Side-chain substitutions in a minibinder for a rosid DUF4219 protein

The starting design is a 92-residue minibinder that lies against a mostly helical surface of a DUF4219 domain-containing protein from rosids. The target sequence may be just one domain of that protein. All structures here are models, and every gain, loss or lack of change is estimated by computation rather than measured.

Target sequence: MEGESSNGTITPPIFDGVNYKVWAVRMEIHLKAYDLWEAVEQDYEVPALGDNPTMVQIKTHKEKVTRKAKAMNCLFSAVSPSILSRIMQKKSAAEIWKYLEKEYKGNAKLDNMQVMNLFREFETQRMKESETAKEYADRLLDIANKVALFWTMKTVEAIEP

Starting binder: SKKDKELLKKIRKLVELVFKFFILMFDVEDDDDYDDEDKEEIDDLYNEADEIIDDLRELIKEEVDDEDERKQYFSRLKKIEDQLKPAFKALQ

The two are predicted to dock like this:
């Protein structure tokens, strides 16, 4: 608690698109601490109350509905405004969590952009009129070396965090 | 020339295979969904690239008359081979 008991909650960690793994660990702990992780971990359904429900059935139904709503609101509060605009249409906290994991886990998007740029460079290479076969071959092989070096550099970076 | 066209065609194929190999390697490293189909595809790409490298060495030996050019080609192919093999072994 940040010392404000009238607020009653600690502000969740904010994800702005950077360092997903650290954010995700902190966010899972936050959700567990507020008994909300169940609604994020599984996309459970809350069946409608039947006719003449018992007091226990009413209480359990309310708790499950409320937990799902609270989990969604917590995740909305845990992201930057630009990310919020992308997740506002999701129908559950579980959908939001899976979306964020798929979109941001690891460095896949950044690495894919760099690899795709190199692939586009390769695909557009044509032999120039003043170029020898050897010169053209060298340019093609240089592009292959670039993607191999990029892989090697990323592997070294993962070992030396 | 026709000889140059065959050489360049094999070089373009090698570069394509190297890209496909490393693109798949990046996908596998980023995801914990690595399965037997992914492993088989990586194996196929590596073996096909290795075969093309061997074919290129023979073609260069037969078709490139200049000794310095042959040495440069062999050096470049060796460099690619030395980058593919450790990456492939890291996932075995």
């Amino acid at each position: 608690m940040e010392g404000e008991s009238s607020n009653g909650t600690i502000t969740p960690p904010i994800f702005d698109g950077v360092n997903y793994k650290v954010w995700a660990v902190r966010m899972e702990i936050h959700l567990k601490a507020y008994d909300l992780w169940e609604a994020v971990e599984q996309d459970y359904e809350v069946p409608a109350l039947g006719d003449n429900p018992t007091m226990v059935q009413i209480k359990t139904h309310k708790e499950k509905v409320t937990r799902k709503a609270k989990a969604m609101n917590c995740l909305f509060s845990a992201v930057s405004p630009s990310i919020l605009s992308r997740i506002m249409q999701k129908k559950s906290a579980a959908e939001i969590w899976k979306y964020l994991e798929k979109e941001y886990k690891g460095n896949a998007k950044l690495d894919n952009m760099q690899v795709m740029n190199l692939f586009r460079e390769f695909e557009t290479q044509r032999m120039k009129e003043s170029e020898t076969a050897k010169e053209y071959a060298d340019r093609l092989l240089d592009i292959a070396n670039k993607v191999a070096l990029f892989w090697t550099m990323k592997t070294v970076e993962a070992i030396e965090p | 020339s026709k000889k140059d066209k065959e050489l360049l065609k094999k070089i373009r194929k090698l570069v394509e295979l190297v890209f496909k190999f490393f693109i798949l390697m990046f996908d596998v490293e980023d995801d914990d969904d690595y399965d037997d189909e992914d492993k088989e595809e990586i194996d196929d790409l590596y073996n096909e690239a290795d075969e093309i490298i061997d074919d290129l060495r023979e073609l260069i030996k037969e078709e490139v008359d200049d000794e310095d050019e042959r040495k440069q080609y062999f050096s470049r192919l060796k460099k690619i081979e030395d980058q593919l093999k450790p990456a492939f072994k890291a996932l075995q």

Binder helix 1 supplies most of the contacts. Its L8, I11 and V15 cover a stretch of the target that includes F122, Y136, A137, L140 and L141. Farther along, binder F19, F22 and F26 meet a largely nonpolar surface running from target L118 and F119 to W151. Binder helix 3 makes a more polar set of contacts with target K134, D138, D142 and N145. Each step below makes one substitution in the running best, initially the starting design, and is compared with it.

Step 1. R76Q, in binder helix 3, is predicted to bind about as well as the starting design. The arginine forms salt bridges with target D138 and D142 and rests against L141. Glutamine gives up the charge but keeps the L141 contact and hydrogen bonds to D138. Elsewhere, binder I23 reaches target F119 and binder Q83 gains a hydrogen bond to target T152. The salt bridges appear replaceable, perhaps because competition with water limits their worth. The running best is unchanged.

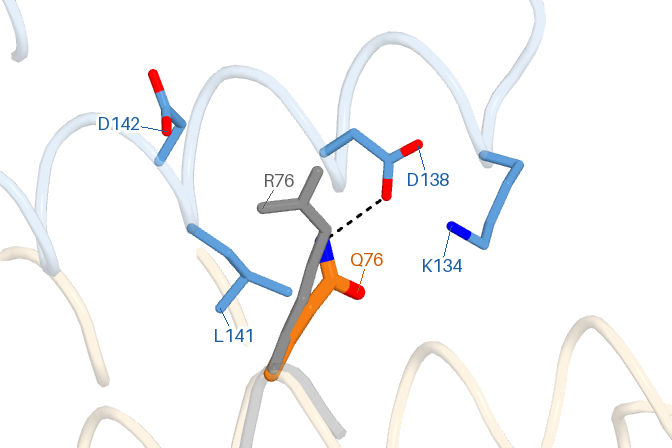
R76Q beside target K134, D138, L141 and D142, with the old side chain in gray, the new one in orange and target residues in blue. Here and below, any dashes link polar atoms that lie close in one sampled model; the text goes by what most predictions agree on, which may be fewer bonds.

Step 2. With E16T, in helix 1, the modelled interaction stays about the same. Glutamate only grazes target F122, and threonine lightly brushes F119 and F122. Neither engages these rings closely, which probably explains why the change in length and charge matters little. E16 stays.

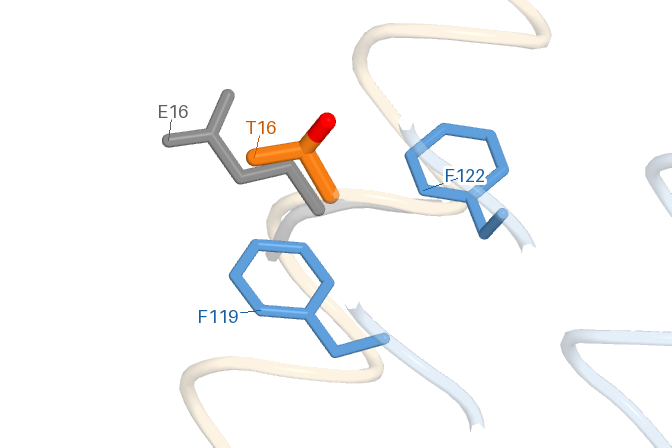
E16T near target F119 and F122.

Step 3. F19R, in the middle of helix 1, is predicted to bind far worse. The phenylalanine sits among target L118, F119, F122, I143 and V147, all hydrophobic. The arginine variant cannot be placed reliably on the target, so its contacts are unknown. A likely cause is that this pocket offers nothing to compensate a buried charge, while the close fit of the ring is lost. F19 is retained.

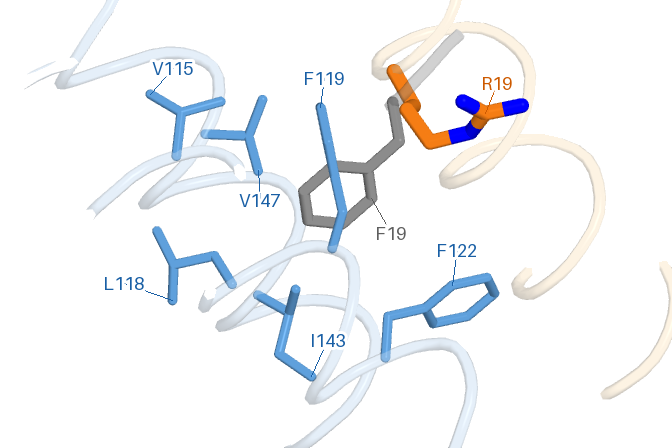
F19R with target V115, L118, F119, F122, I143 and V147.

Step 4. F22M, one turn farther along helix 1, is expected to hurt greatly. Methionine touches the same target residues as phenylalanine: V147, A148 and W151. Other contacts shift, with binder R12, V15 and Q72 losing their packing against target L140, A144 and K134, respectively. Binder V18 and F19 pick up target V147 and V115, and binder D27 hydrogen bonds to target N112. The unchanged partners at position 22 do not explain the loss, but a flexible chain may seat the helix less well than a broad, rigid ring. The substitution is dropped.

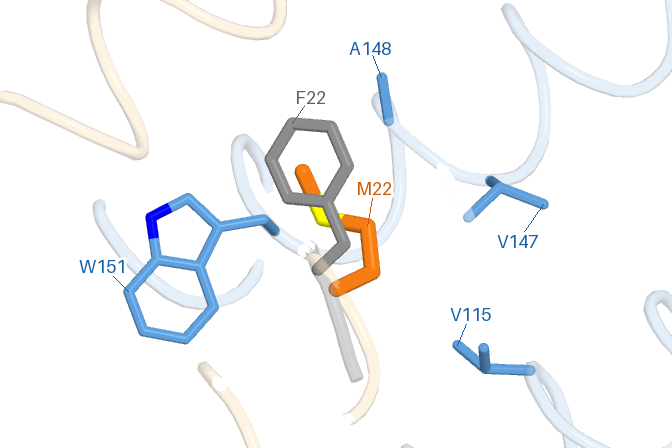
F22M with target V115, V147, A148 and W151.

Step 5. The predicted effect of R76H, in helix 3, is neutral. Like glutamine, histidine replaces the salt bridges to target D138 and D142 with a hydrogen bond to D138 and stays against L141. Binder Q83 again gains a hydrogen bond to target T152. A shorter polar side chain that can donate a hydrogen bond seems sufficient beside this acidic patch. The running best keeps R76.

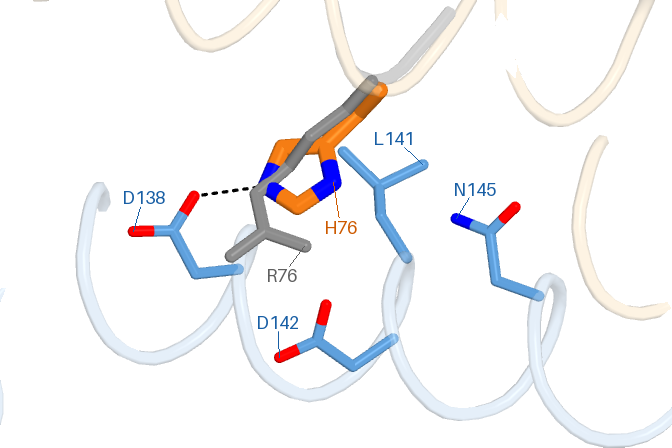
R76H with target D138, L141, D142 and N145.

Step 6. F26P, late in helix 1, makes the modelled interaction weaker. Phenylalanine lies against target V115, F150, W151 and K154, whereas proline makes only glancing contact with K109 and W151. Binder E29 also loses its contact with target W151. Removing the ring probably leaves this hydrophobic patch poorly covered. Proline lacks a backbone NH as well, so it may disturb the helix. F26 stays.

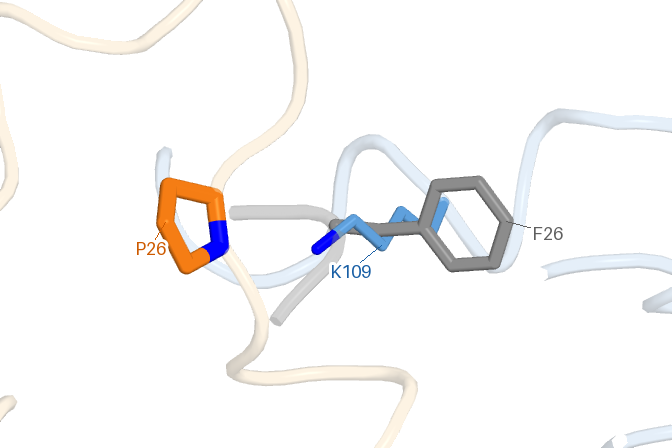
F26P near target K109, with the old binder laid onto the new pose.

Step 7. L14I, in helix 1, is expected neither to help nor to hurt. Leucine just reaches target L141, and isoleucine has no consistent contact with the target. Binder R76 also stops packing against target D138. Position 14 seems peripheral enough to tolerate a differently branched side chain of the same size. The starting design remains the running best.

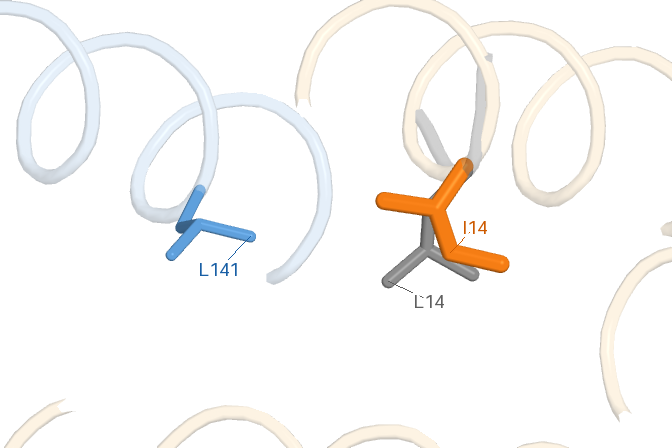
L14I near target L141.

Step 8. For D27S, late in helix 1, the predicted effect is negligible. Aspartate skims target N112, and the smaller, uncharged serine makes no lasting contact. The carboxylate apparently contributes little to the interface, and the substitution is not carried forward.

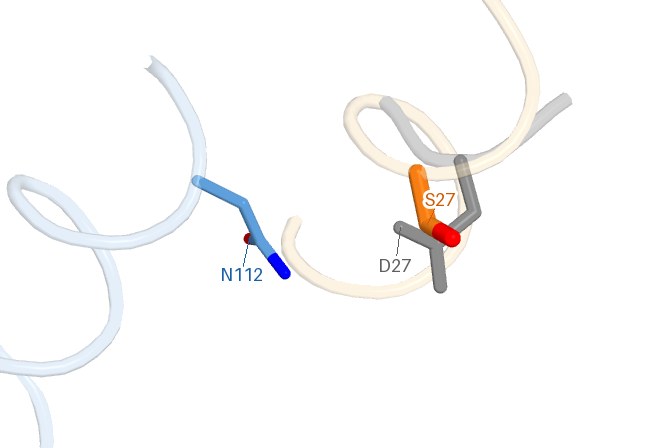
D27S near target N112.

Step 9. D30H, toward the end of helix 1, is predicted to bind better. Aspartate contacts only target A108. Histidine keeps that contact and also lies against target D111 and hydrogen bonds to it. A salt bridge appears between binder D32 and target K21 too. The gain plausibly comes from replacing a negative charge near D111 with a ring that can donate a hydrogen bond to it. The D30H variant becomes the running best.

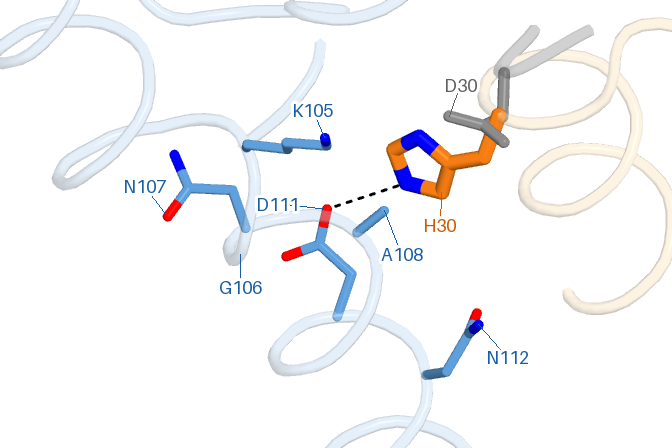
D30H with target N107, A108, D111 and N112 among the surrounding residues.

Step 10. With F22L, in helix 1, the modelled interaction gets much weaker. Phenylalanine covers target V147, A148 and W151, but the leucine variant has no trustworthy binding arrangement from which to read contacts. Leucine and methionine are both hydrophobic and both fare badly here, suggesting that the site needs the size and flat shape of the aromatic ring. The running best keeps F22.

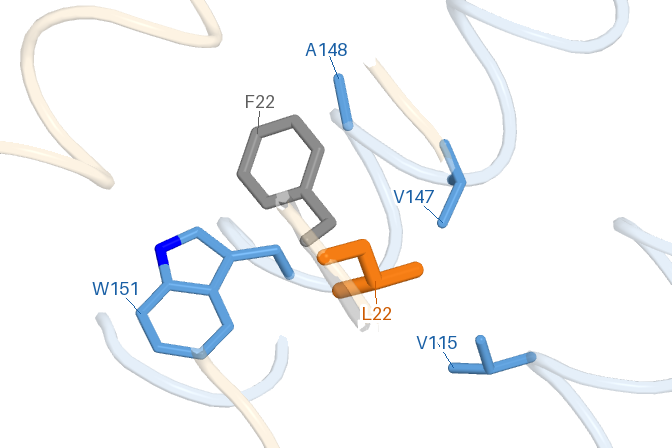
F22L with target V115, V147, A148 and W151, the variant laid onto the earlier design's pose.

Step 11. E69D, in helix 3, leaves predicted binding essentially unchanged. Glutamate and aspartate both rest against target K134. The negative charge and the contact survive the loss of a methylene group, so length seems unimportant over this small range. E69 is kept.

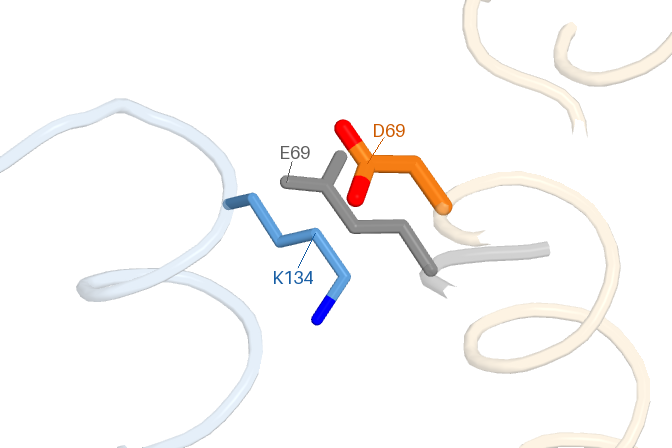
E69D beside target K134.

Step 12. I11V, in helix 1, is expected to hurt. In the running best, isoleucine touches target L140 and L141. Valine touches both and also A137, and binder V18 gains contact with target A144. However, binder R12 loses its hydrogen bond to the backbone of target Q125, and binder E16 loses contact with target F122. Valine's own partners do not account for the result. Being smaller, it may fill the space less snugly and let the helix shift. I11 stays.

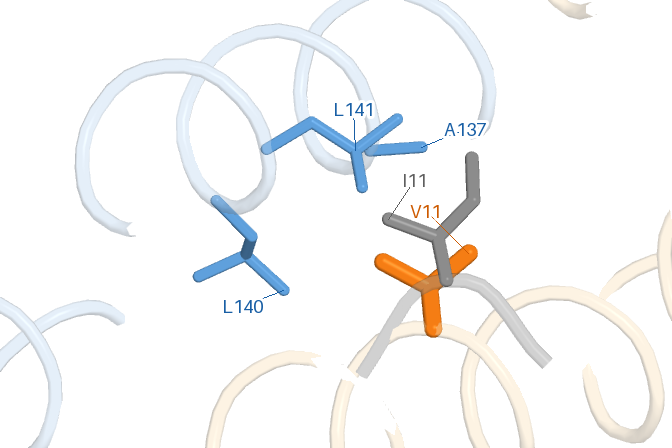
I11V with target A137, L140 and L141.

Step 13. The predicted effect of R76E, in helix 3, is negative. Glutamate keeps the contact with target L141 and hydrogen bonds to N145, but the salt bridges to D138 and D142 are gone and its carboxylate sits close to that of D142. Glutamine and histidine also lose the salt bridges, without a penalty. The likelier cause is therefore charge repulsion, together with the lack of a hydrogen bond donor for D138. The substitution is set aside.

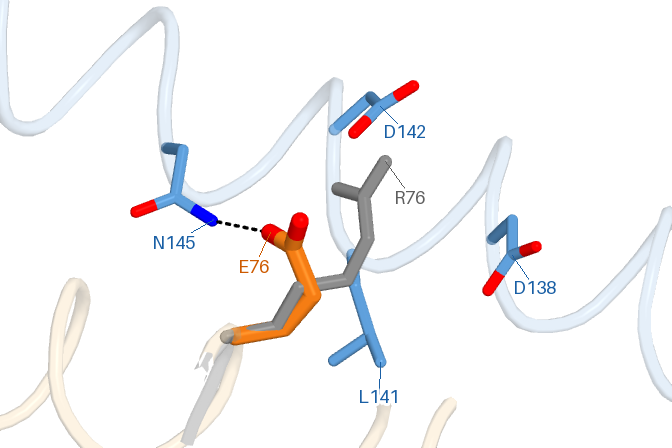
R76E with target D138, L141, D142 and N145.

Step 14. Q83V, in helix 3, is predicted to bind about as well as the running best. Both side chains lie against target A148, a small nonpolar contact that valine can evidently supply. The salt bridge between binder D32 and target K21 disappears with no net cost, hinting that it matters little. The running best still differs from the start only by D30H.

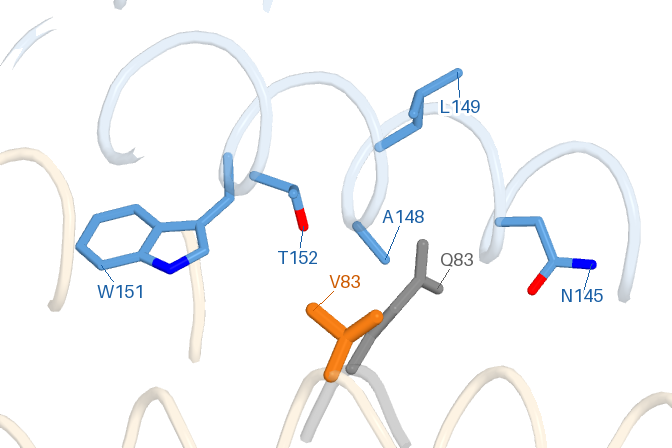
Q83V with target N145, A148, L149, W151 and T152.

Step 15. L8Y, early in helix 1, is predicted to bind much worse. Leucine fits against target A133, Y136 and A137. Tyrosine keeps A133 and Y136 but loses A137 and extends to M127, in a target loop. Binder Y73 also loses contact with target K134. The ring may be too bulky for the space beside the alanines, unsettling the neighbouring part of helix 3 as well. L8 is retained.

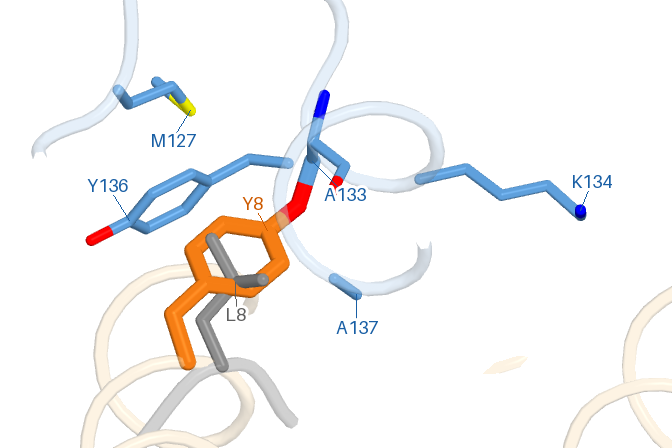
L8Y with target M127, A133, K134, Y136 and A137.

Step 16. E29K, late in helix 1, is expected to help. Glutamate contacts target W151, while lysine lies against both W151 and K154. The salt bridge between binder D32 and target K21 is lost. Charge pairing with K154 cannot explain the gain, since both residues are positive. More plausibly, the long aliphatic stem of lysine adds packing, and its amino group may interact favorably with the tryptophan ring. E29K joins D30H in the running best.

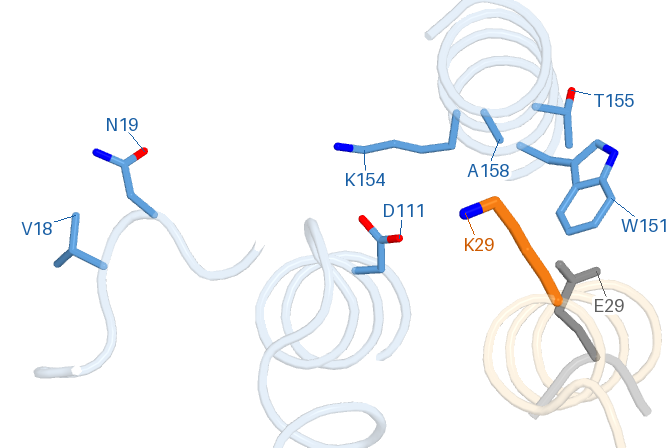
E29K with target D111, W151, K154 and T155 among the surrounding residues.

Step 17. F26M, in helix 1, makes the modelled interaction far weaker. In the running best, phenylalanine spans target D111, V115, F150, W151 and K154. Methionine keeps the hydrophobic partners but loses D111 and K154. Binder H30 trades its packing against target D111 for contact with N107, and binder E16 loses target F122. Taken with the proline result, this suggests that the full aromatic ring is needed to cover the patch. F26 stays.

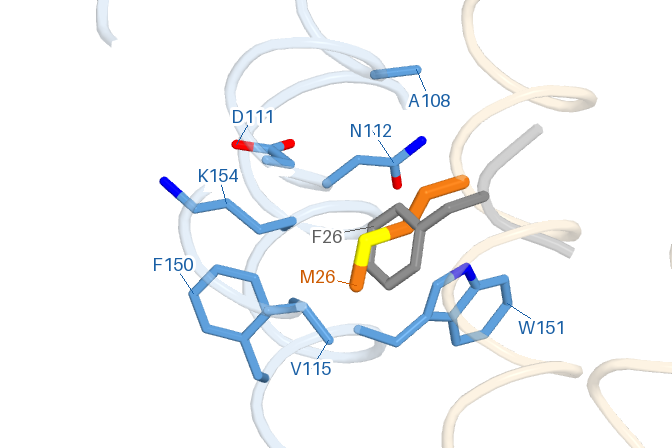
F26M with target A108, D111, N112, V115, F150, W151 and K154.

The overall best design carries E29K and D30H. It is predicted to bind better than the starting design, and its interface is modelled with confidence.

Final binder: SKKDKELLKKIRKLVELVFKFFILMFDVKHDDDYDDEDKEEIDDLYNEADEIIDDLRELIKEEVDDEDERKQYFSRLKKIEDQLKPAFKALQ

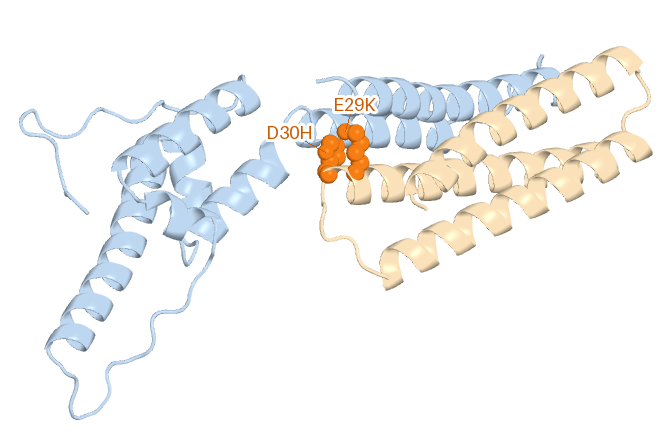
The whole final complex, with the target in pale blue, the binder in pale orange and the side chains that differ from the start as orange spheres.

For this target, the predictions favor an interface carried by the hydrophobic face of binder helix 1. They favor phenylalanine at position 19 in the pocket around target L118, F119 and F122, at 22 against V147, A148 and W151, and at 26 against V115, F150 and W151. The aliphatic positions appear sensitive to size, with leucine preferred to tyrosine at 8 and isoleucine to valine at 11. Toward the end of the helix, lysine at 29 beside target W151 and histidine at 30 hydrogen bonding to target D111 are each favored over the original acidic residue.

Binder position 76, facing target D138 and D142, accepts arginine, glutamine or histidine, and positions 14, 16, 27, 69 and 83 each tolerate the one alternative tried. The predictions argue against a positive charge in the pocket at 19, nonaromatic replacements at 22 or 26, extra bulk at 8, a shorter side chain at 11 and a negative charge at 76.